The target is a bacterial Nudix hydrolase domain-containing protein.

Target sequence: MRHRVCAALIEEEQILMVELHTPSRTFWTLPGGGVENGETKEQAVVREVLEETHLHVTIERQLYEISINKGTETCFLVQRVANSAAPRLGIDPELPFDQQELRAVRFRPLKDLQDDPQIARLFTLL

Starting minibinder: NELLSAKLIILDEDVGDKLYYLVEVFDEDNEEIFEVEDDSDEVDLPELEKGKTYQIFIWFFDDETDDFSYIFARLRADGDNELTVDKADASLMR

Computed backbone of the complex, before any changes:
Amino acid sequence: MRHRVCAALIEEEQILMVELHTPSRTFWTLPGGGVENGETKEQAVVREVLEETHLHVTIERQLYEISINKGTETCFLVQRVANSAAPRLGIDPELPFDQQELRAVRFRPLKDLQDDPQIARLFTLL
Amino acid sequence: NELLSAKLIILDEDVGDKLYYLVEVFDEDNEEIFEVEDDSDEVDLPELEKGKTYQIFIWFFDDETDDFSYIFARLRADGDNELTVDKADASLMR
Repeated sequence: MRHRVCAALIEEEQILMVELHTPSRTFWTLPGGGVENGETKEQAVVREVLEETHLHVTIERQLYEISINKGTETCFLVQRVANSAAPRLGIDPELPFDQQELRAVRFRPLKDLQDDPQIARLFTLL
Repeated sequence: NELLSAKLIILDEDVGDKLYYLVEVFDEDNEEIFEVEDDSDEVDLPELEKGKTYQIFIWFFDDETDDFSYIFARLRADGDNELTVDKADASLMR
């Protein structure tokens, strides 16, 4: 019963990623998060990209959906609205700086990510 | 072409939790040839063509954190095709 979404935004052979710092580890991943009550998976992914990167996107198509036990993850191919500004890191204004998990946002070259498990899985679909 | 047996072994040191995973195997043409959802520490993979390279994705779900994690491996089929992975090495998806 837990639904999560993520977005693949690919431009000029680069993919938009965010860097997360949690107490246990630091890692790069696709923008995304949980689906909230009353929204669709499509609405959730657009909302999460906006919150985390300040980019407005539209959905091109679904890339994958994985379900294990009670968890579901759905990945969408998205496009940035034309003439959008550069991505900017999302900040939760109710948290102090040292409790922000999101630390960076950038386009990363796909050629450097061929062995990243999430990106390798996308290569089977693109 | 010669078909070889293959096996995946999944190590998990957290003996108190049930192991839930999904295994997907793709061939060199990015076609899925095998998929299983299971909770055992061993998976009998399909027979593989000698000399071919396969992409193996292992997905885990953590019901305490609601996070997915995953392992990716490339396996060139030759001789004994026993692949061992450790859940502790899985990359977190979110």

Every structure and binding effect described here is a computer prediction, not a measurement.

## Y20F and Q55M

Does a binder carrying Y20F and Q55M do at least as well as the start, our first working design? Yes, it roughly matches it in predicted binding. F20 rests against the target's N69 just as tyrosine does, suggesting that the hydroxyl is dispensable, and either residue at 55 only grazes target T124. A tie leaves the working design unchanged.

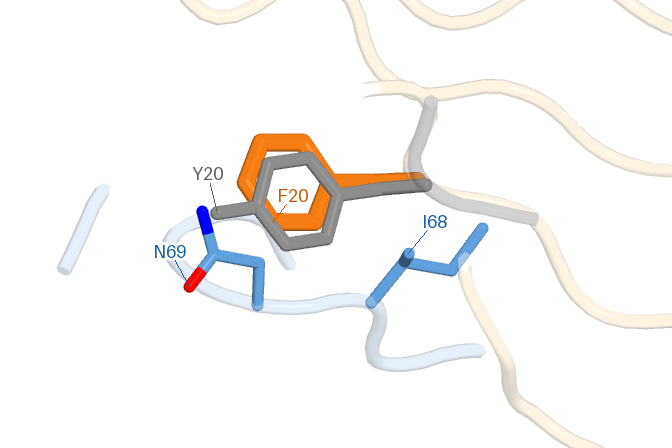
Y20F beside target I68 and N69, with the old side chain gray, the new one orange and target residues blue. In every panel, a dashed line is a polar contact in that particular model; a bond that most other predictions lack is treated as absent in the text.

## Y20L

Does Y20L weaken the binder? No, predicted binding is about level. Leucine keeps the contact with target N69 and adds one with I68, so this spot apparently needs no aromatic ring.

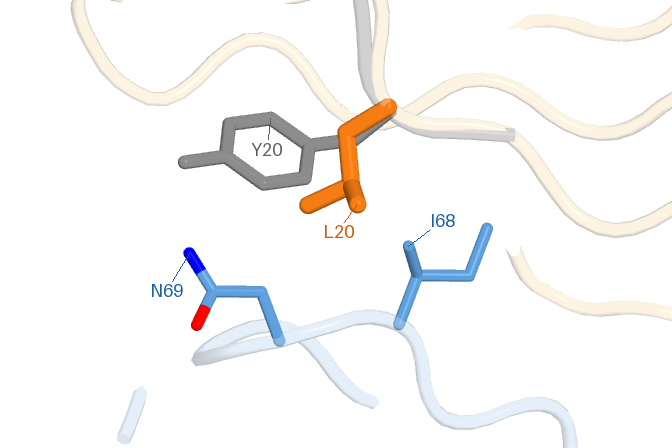
Y20L beside target I68 and N69.

## Y21W and L92Q

True or false: Y21W with L92Q boosts affinity. False; computed affinity holds steady. Either ring at 21 merely brushes target I68. The binder's L92 lies against target R25 and F27, whereas glutamine leaves F27 and adds a hydrogen bond to R25, perhaps an even trade.

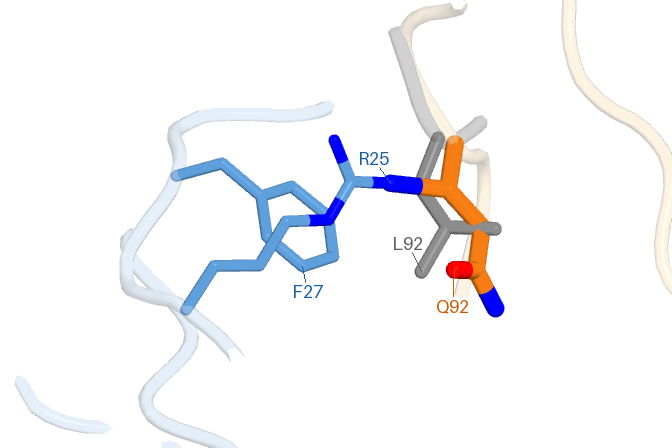
L92Q with target R25 and F27.

## F57Y

Can the F57Y variant keep up with the working design? No, it is predicted to fall far short and is dropped. The binder's F57 sits against A120, R121 and T124 on a target helix. The variant cannot be placed reliably on the target, so its contacts are unknown, but an added hydroxyl may be hard to bury there.

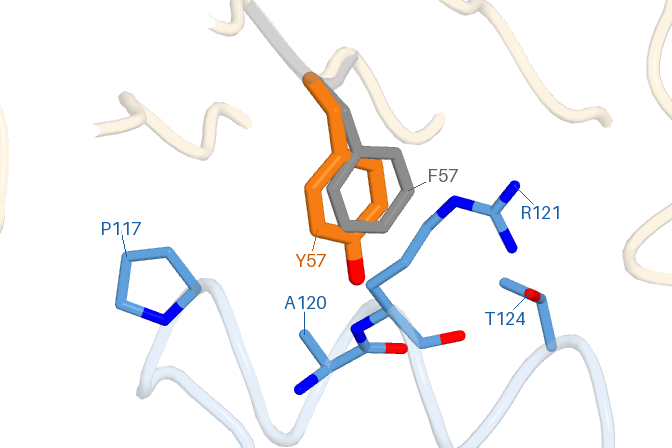
F57Y laid onto the earlier design's pose, with target P117, A120, R121 and T124.

## S91K

Does S91K make a weaker binder? No, a stronger one is predicted. Serine in this binder loop hardly reaches target R25 and P117. The longer lysine lies along target D116 and P117, forms a salt bridge with D116 and hydrogen-bonds to the W28 backbone. Its reach and positive charge seem to outweigh a lost hydrogen bond between binder Y70 and target Q118. S91K joins the working design.

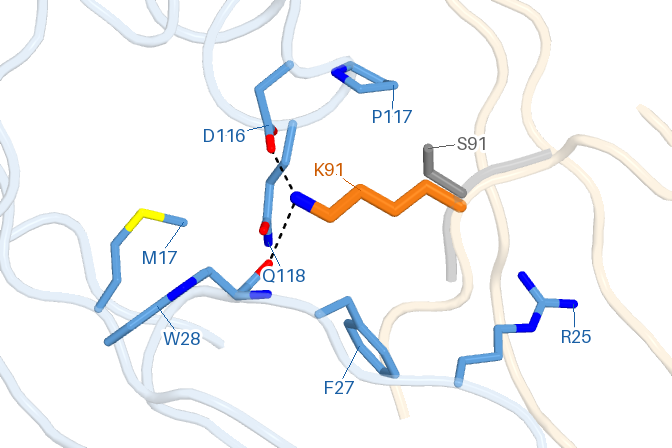
S91K among target M17, R25, F27, W28, D116, P117 and Q118.

## Q55K and M93L

True or false: Q55K with M93L raises affinity. True, modelled affinity goes up, and both changes stay. Position 55 goes from grazing target T124 to having no lasting contact. L93 keeps methionine's contact with target Q118, and its backbone gains a hydrogen bond to target R4. That hints at a better-seated loop, though neither change is tested alone.

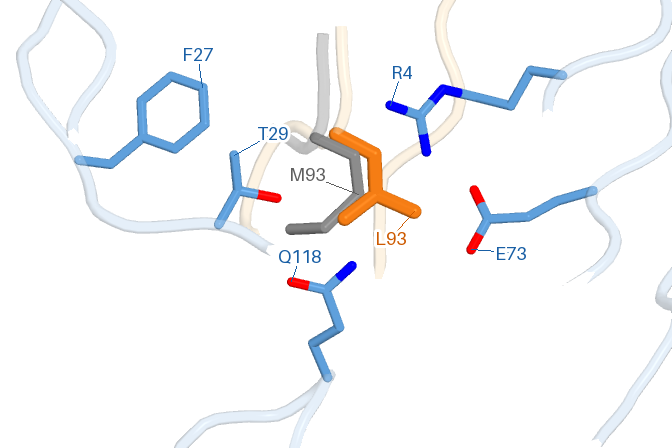
M93L with target R4, F27, T29, E73 and Q118.

## Y20M and Y21R

Is a variant with Y20M and Y21R at least as good as the working design? Yes, the prediction is a near tie. M20 touches target I68 and makes a backbone hydrogen bond to N69, while position 21 stays peripheral. The binder's L19 and F61 gain contact with N69, but its E37 and D63 lose hydrogen bonds there, so the shifts may cancel.

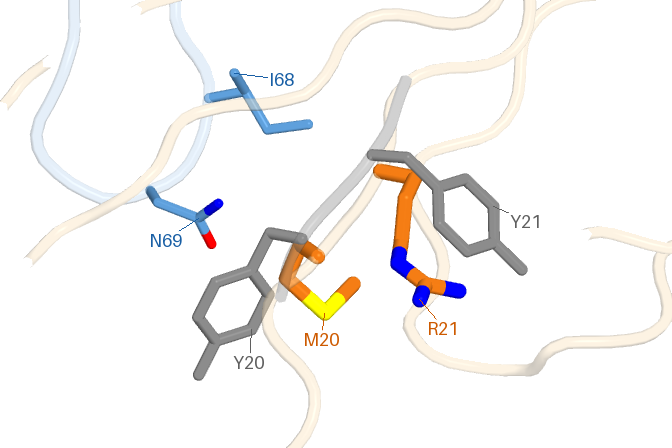
Y20M and Y21R beside target I68 and N69.

## E24D and A90I

Do E24D and A90I weaken binding? Yes, predicted binding is weaker, and neither is kept. The shorter D24 retains the salt bridge to target R121, but I90 loses alanine's backbone hydrogen bond to target R25, and binder L22 slips off target I66. A new hydrogen bond from binder Y70 to target E73 apparently cannot compensate. Either change could be responsible.

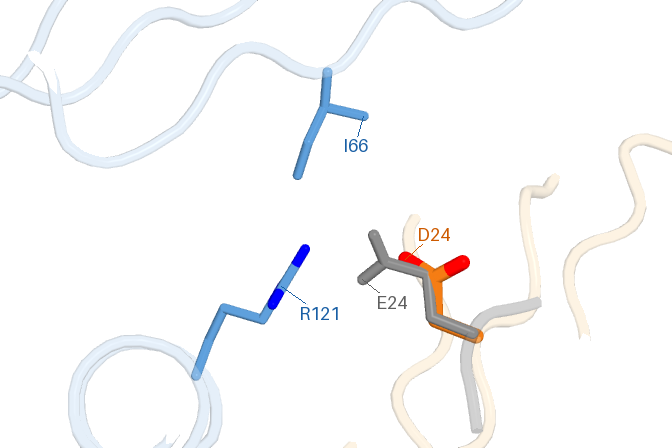
E24D with target I66 and R121.

## F57W and R74T

True or false: F57W with R74T improves affinity. False; computed affinity drops sharply, and the pair is discarded. Tryptophan keeps phenylalanine's helix contacts and also reaches target P117, hydrogen-bonding to its backbone. Threonine, however, loses arginine's salt bridge to target D115 and hydrogen bond to the Q114 backbone, and binder L93 leaves target Q118. The cost could come from those losses, the bulkier ring, or both.

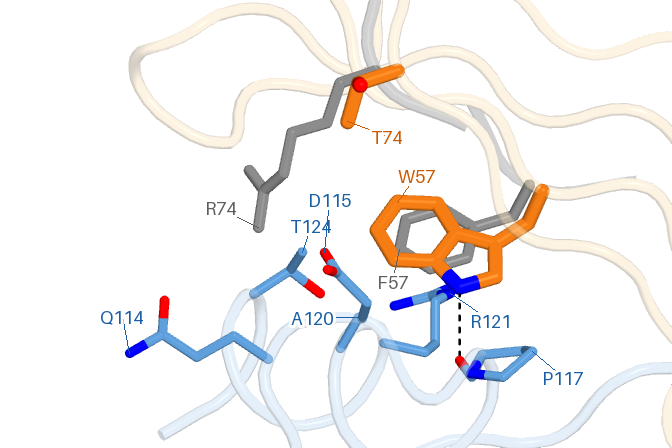
F57W and R74T with target Q114, D115, P117, A120, R121 and T124.

## F68M and Y70I

Do F68M and Y70I clear the bar set by the working design? Yes, they are predicted to surpass it by a wide margin, and both are adopted. M68 still covers target G71, T72 and E73 but leaves I68. The binder's I70 keeps target P117 and gives up Q118, which binder K91 now lies against. Smaller side chains may let the surfaces settle together, though the contacts alone don't explain so large a gain.

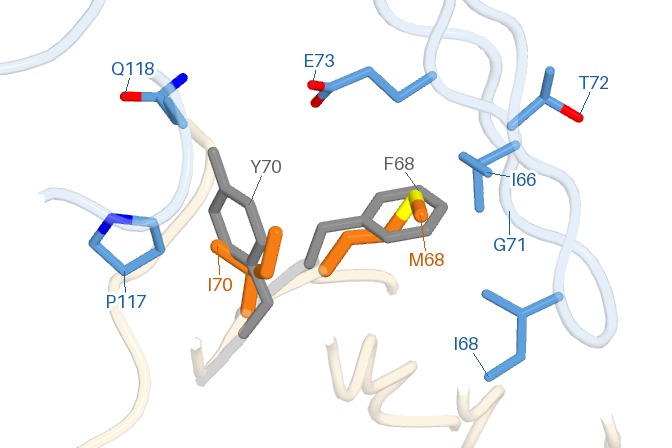
F68M and Y70I with target I66, I68, G71, T72, E73, P117 and Q118.

## D63V

Does D63V loosen the binder's hold? No, modelled binding is essentially unchanged. Aspartate and valine both just skim target N69, so charge at this loop position seems to matter little.

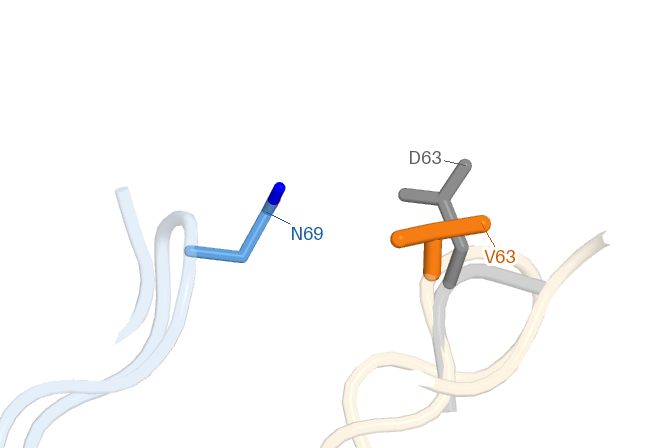
D63V near target N69.

## D67W and A90D

True or false: D67W with A90D lifts affinity. False; predicted affinity stays level. Tryptophan forfeits aspartate's salt bridge to target R2, while D90 gains one to target R25 and keeps the backbone hydrogen bond there. One charge pair plausibly replaces the other.

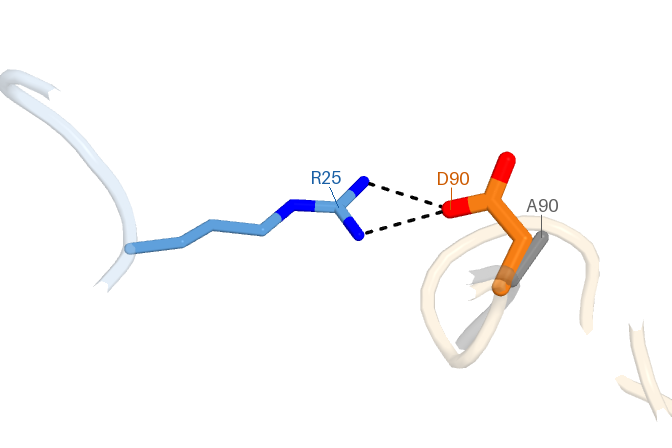
A90D beside target R25.

## Y20W and D66Q

Does a variant with Y20W and D66Q measure up to the working design? Yes, it is computed to be about equal. Tryptophan covers target I68 and N69 as tyrosine now does, so its extra bulk finds no new partner. Binder position 66 exchanges a backbone hydrogen bond to target R2 for packing against it.

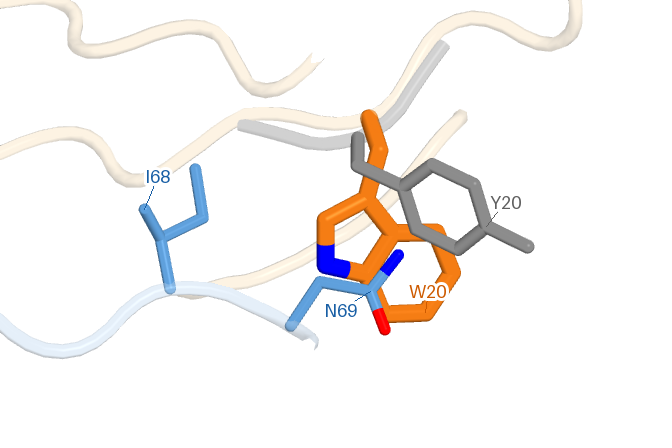
Y20W beside target I68 and N69.

## R74K and D89A

Do R74K and D89A make a weaker binder? No, expected binding hardly moves. Lysine keeps the positive charge but loses arginine's bonds to target Q114 and D115, suggesting that those bonds are not essential. Position 89 only brushes target R25 either way.

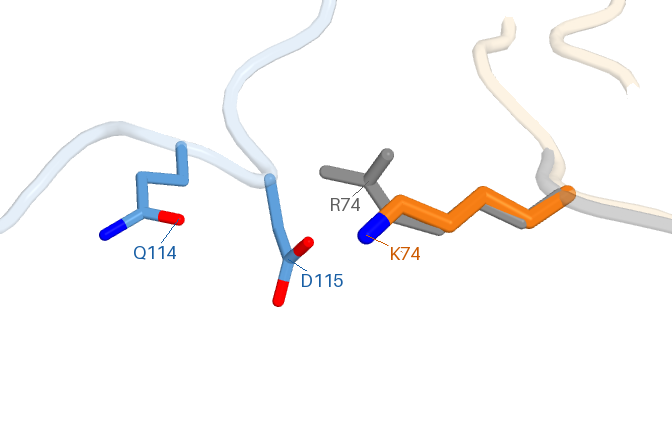
R74K with target Q114 and D115.

## Y20E and M68W

True or false: Y20E with M68W increases affinity. False; modelled affinity is about the same. W68 keeps methionine's contacts, spreads onto target R4, I66, S67 and I68, and hydrogen-bonds to the T72 backbone. Meanwhile, E20 largely lets go of target I68 and N69, and binder F61 leaves target N69 and K70. Gains and losses may balance.

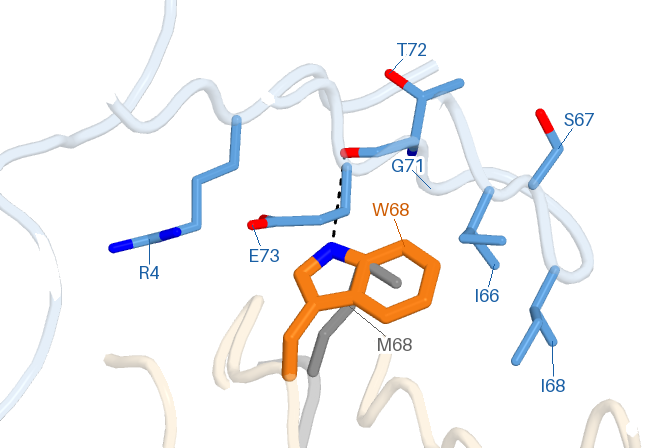
M68W with target R4, I66, S67, I68, G71, T72 and E73.

## V43L

Is V43L as good as the working design? Yes, it is a predicted match. Neither side chain makes sustained contact with the target, so a neutral result fits this mild hydrophobic swap.

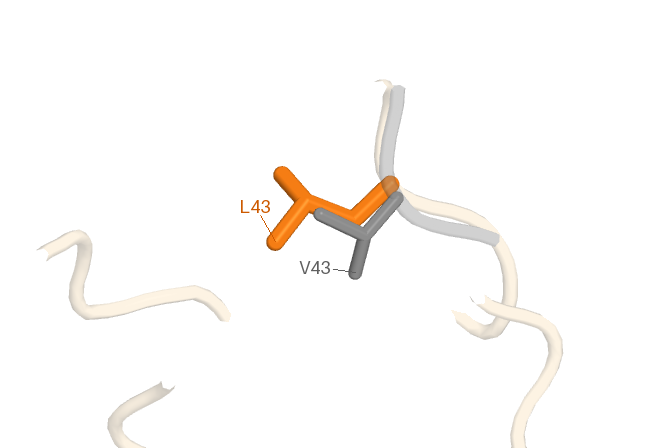
V43L, with no target residue close enough to draw.

## F57Y and R74G

Do F57Y and R74G weaken the binder? Yes, it is predicted to be far weaker, and both are rejected. No dependable bound arrangement emerges. Glycine removes the side chain that reaches target Q114 and D115, but F57Y fares very badly alone in an earlier variant and may be enough to explain this.

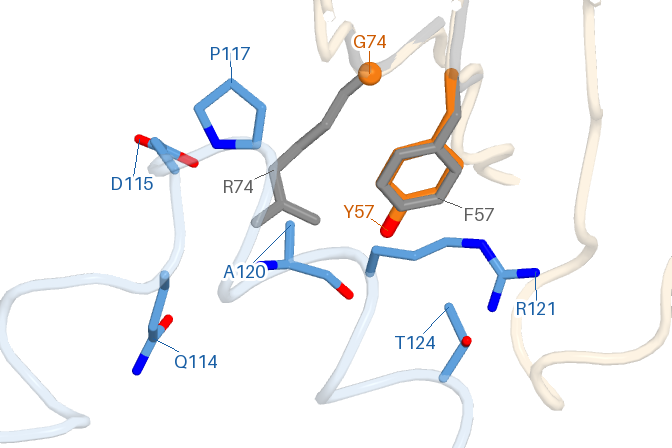
F57Y and R74G laid onto the earlier design's pose, with target Q114, D115, P117, A120, R121 and T124.

## What this target wants

The best design carries Q55K, F68M, Y70I, S91K and M93L, and is predicted to bind far better than the start.

Final sequence: NELLSAKLIILDEDVGDKLYYLVEVFDEDNEEIFEVEDDSDEVDLPELEKGKTYKIFIWFFDDETDDMSIIFARLRADGDNELTVDKADAKLLR

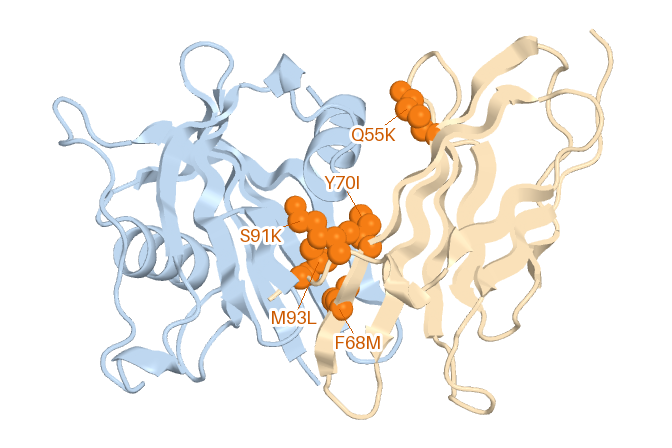
The final complex, with the target pale blue, the binder pale orange and side chains that differ from the start as orange spheres.

The predictions favor a largely hydrophobic sheet face. The binder's F26, F57 and F72 meet the target helix running from P117 to T124, while its L22, W59 and F61 cover the target stretch from Y64 to G71. Phenylalanine is the safest choice at binder position 57, and methionine at 68 paired with isoleucine at 70 does much better than the original aromatics.

Around that face, the models favor complementary charges, most clearly a lysine at 91 reaching target D116. The binder's E24, D67, R74 and R94 pair with target R121, R2, D115 and E52, respectively. L93, introduced together with K55, puts a hydrophobic side chain against target R4 and Q118.

Binder position 20 accepts varied side chains, and 21, 43 and 63 tolerate those tried, without predicted gain. The predictions argue against tyrosine at 57, F57W combined with R74T, and E24D combined with A90I.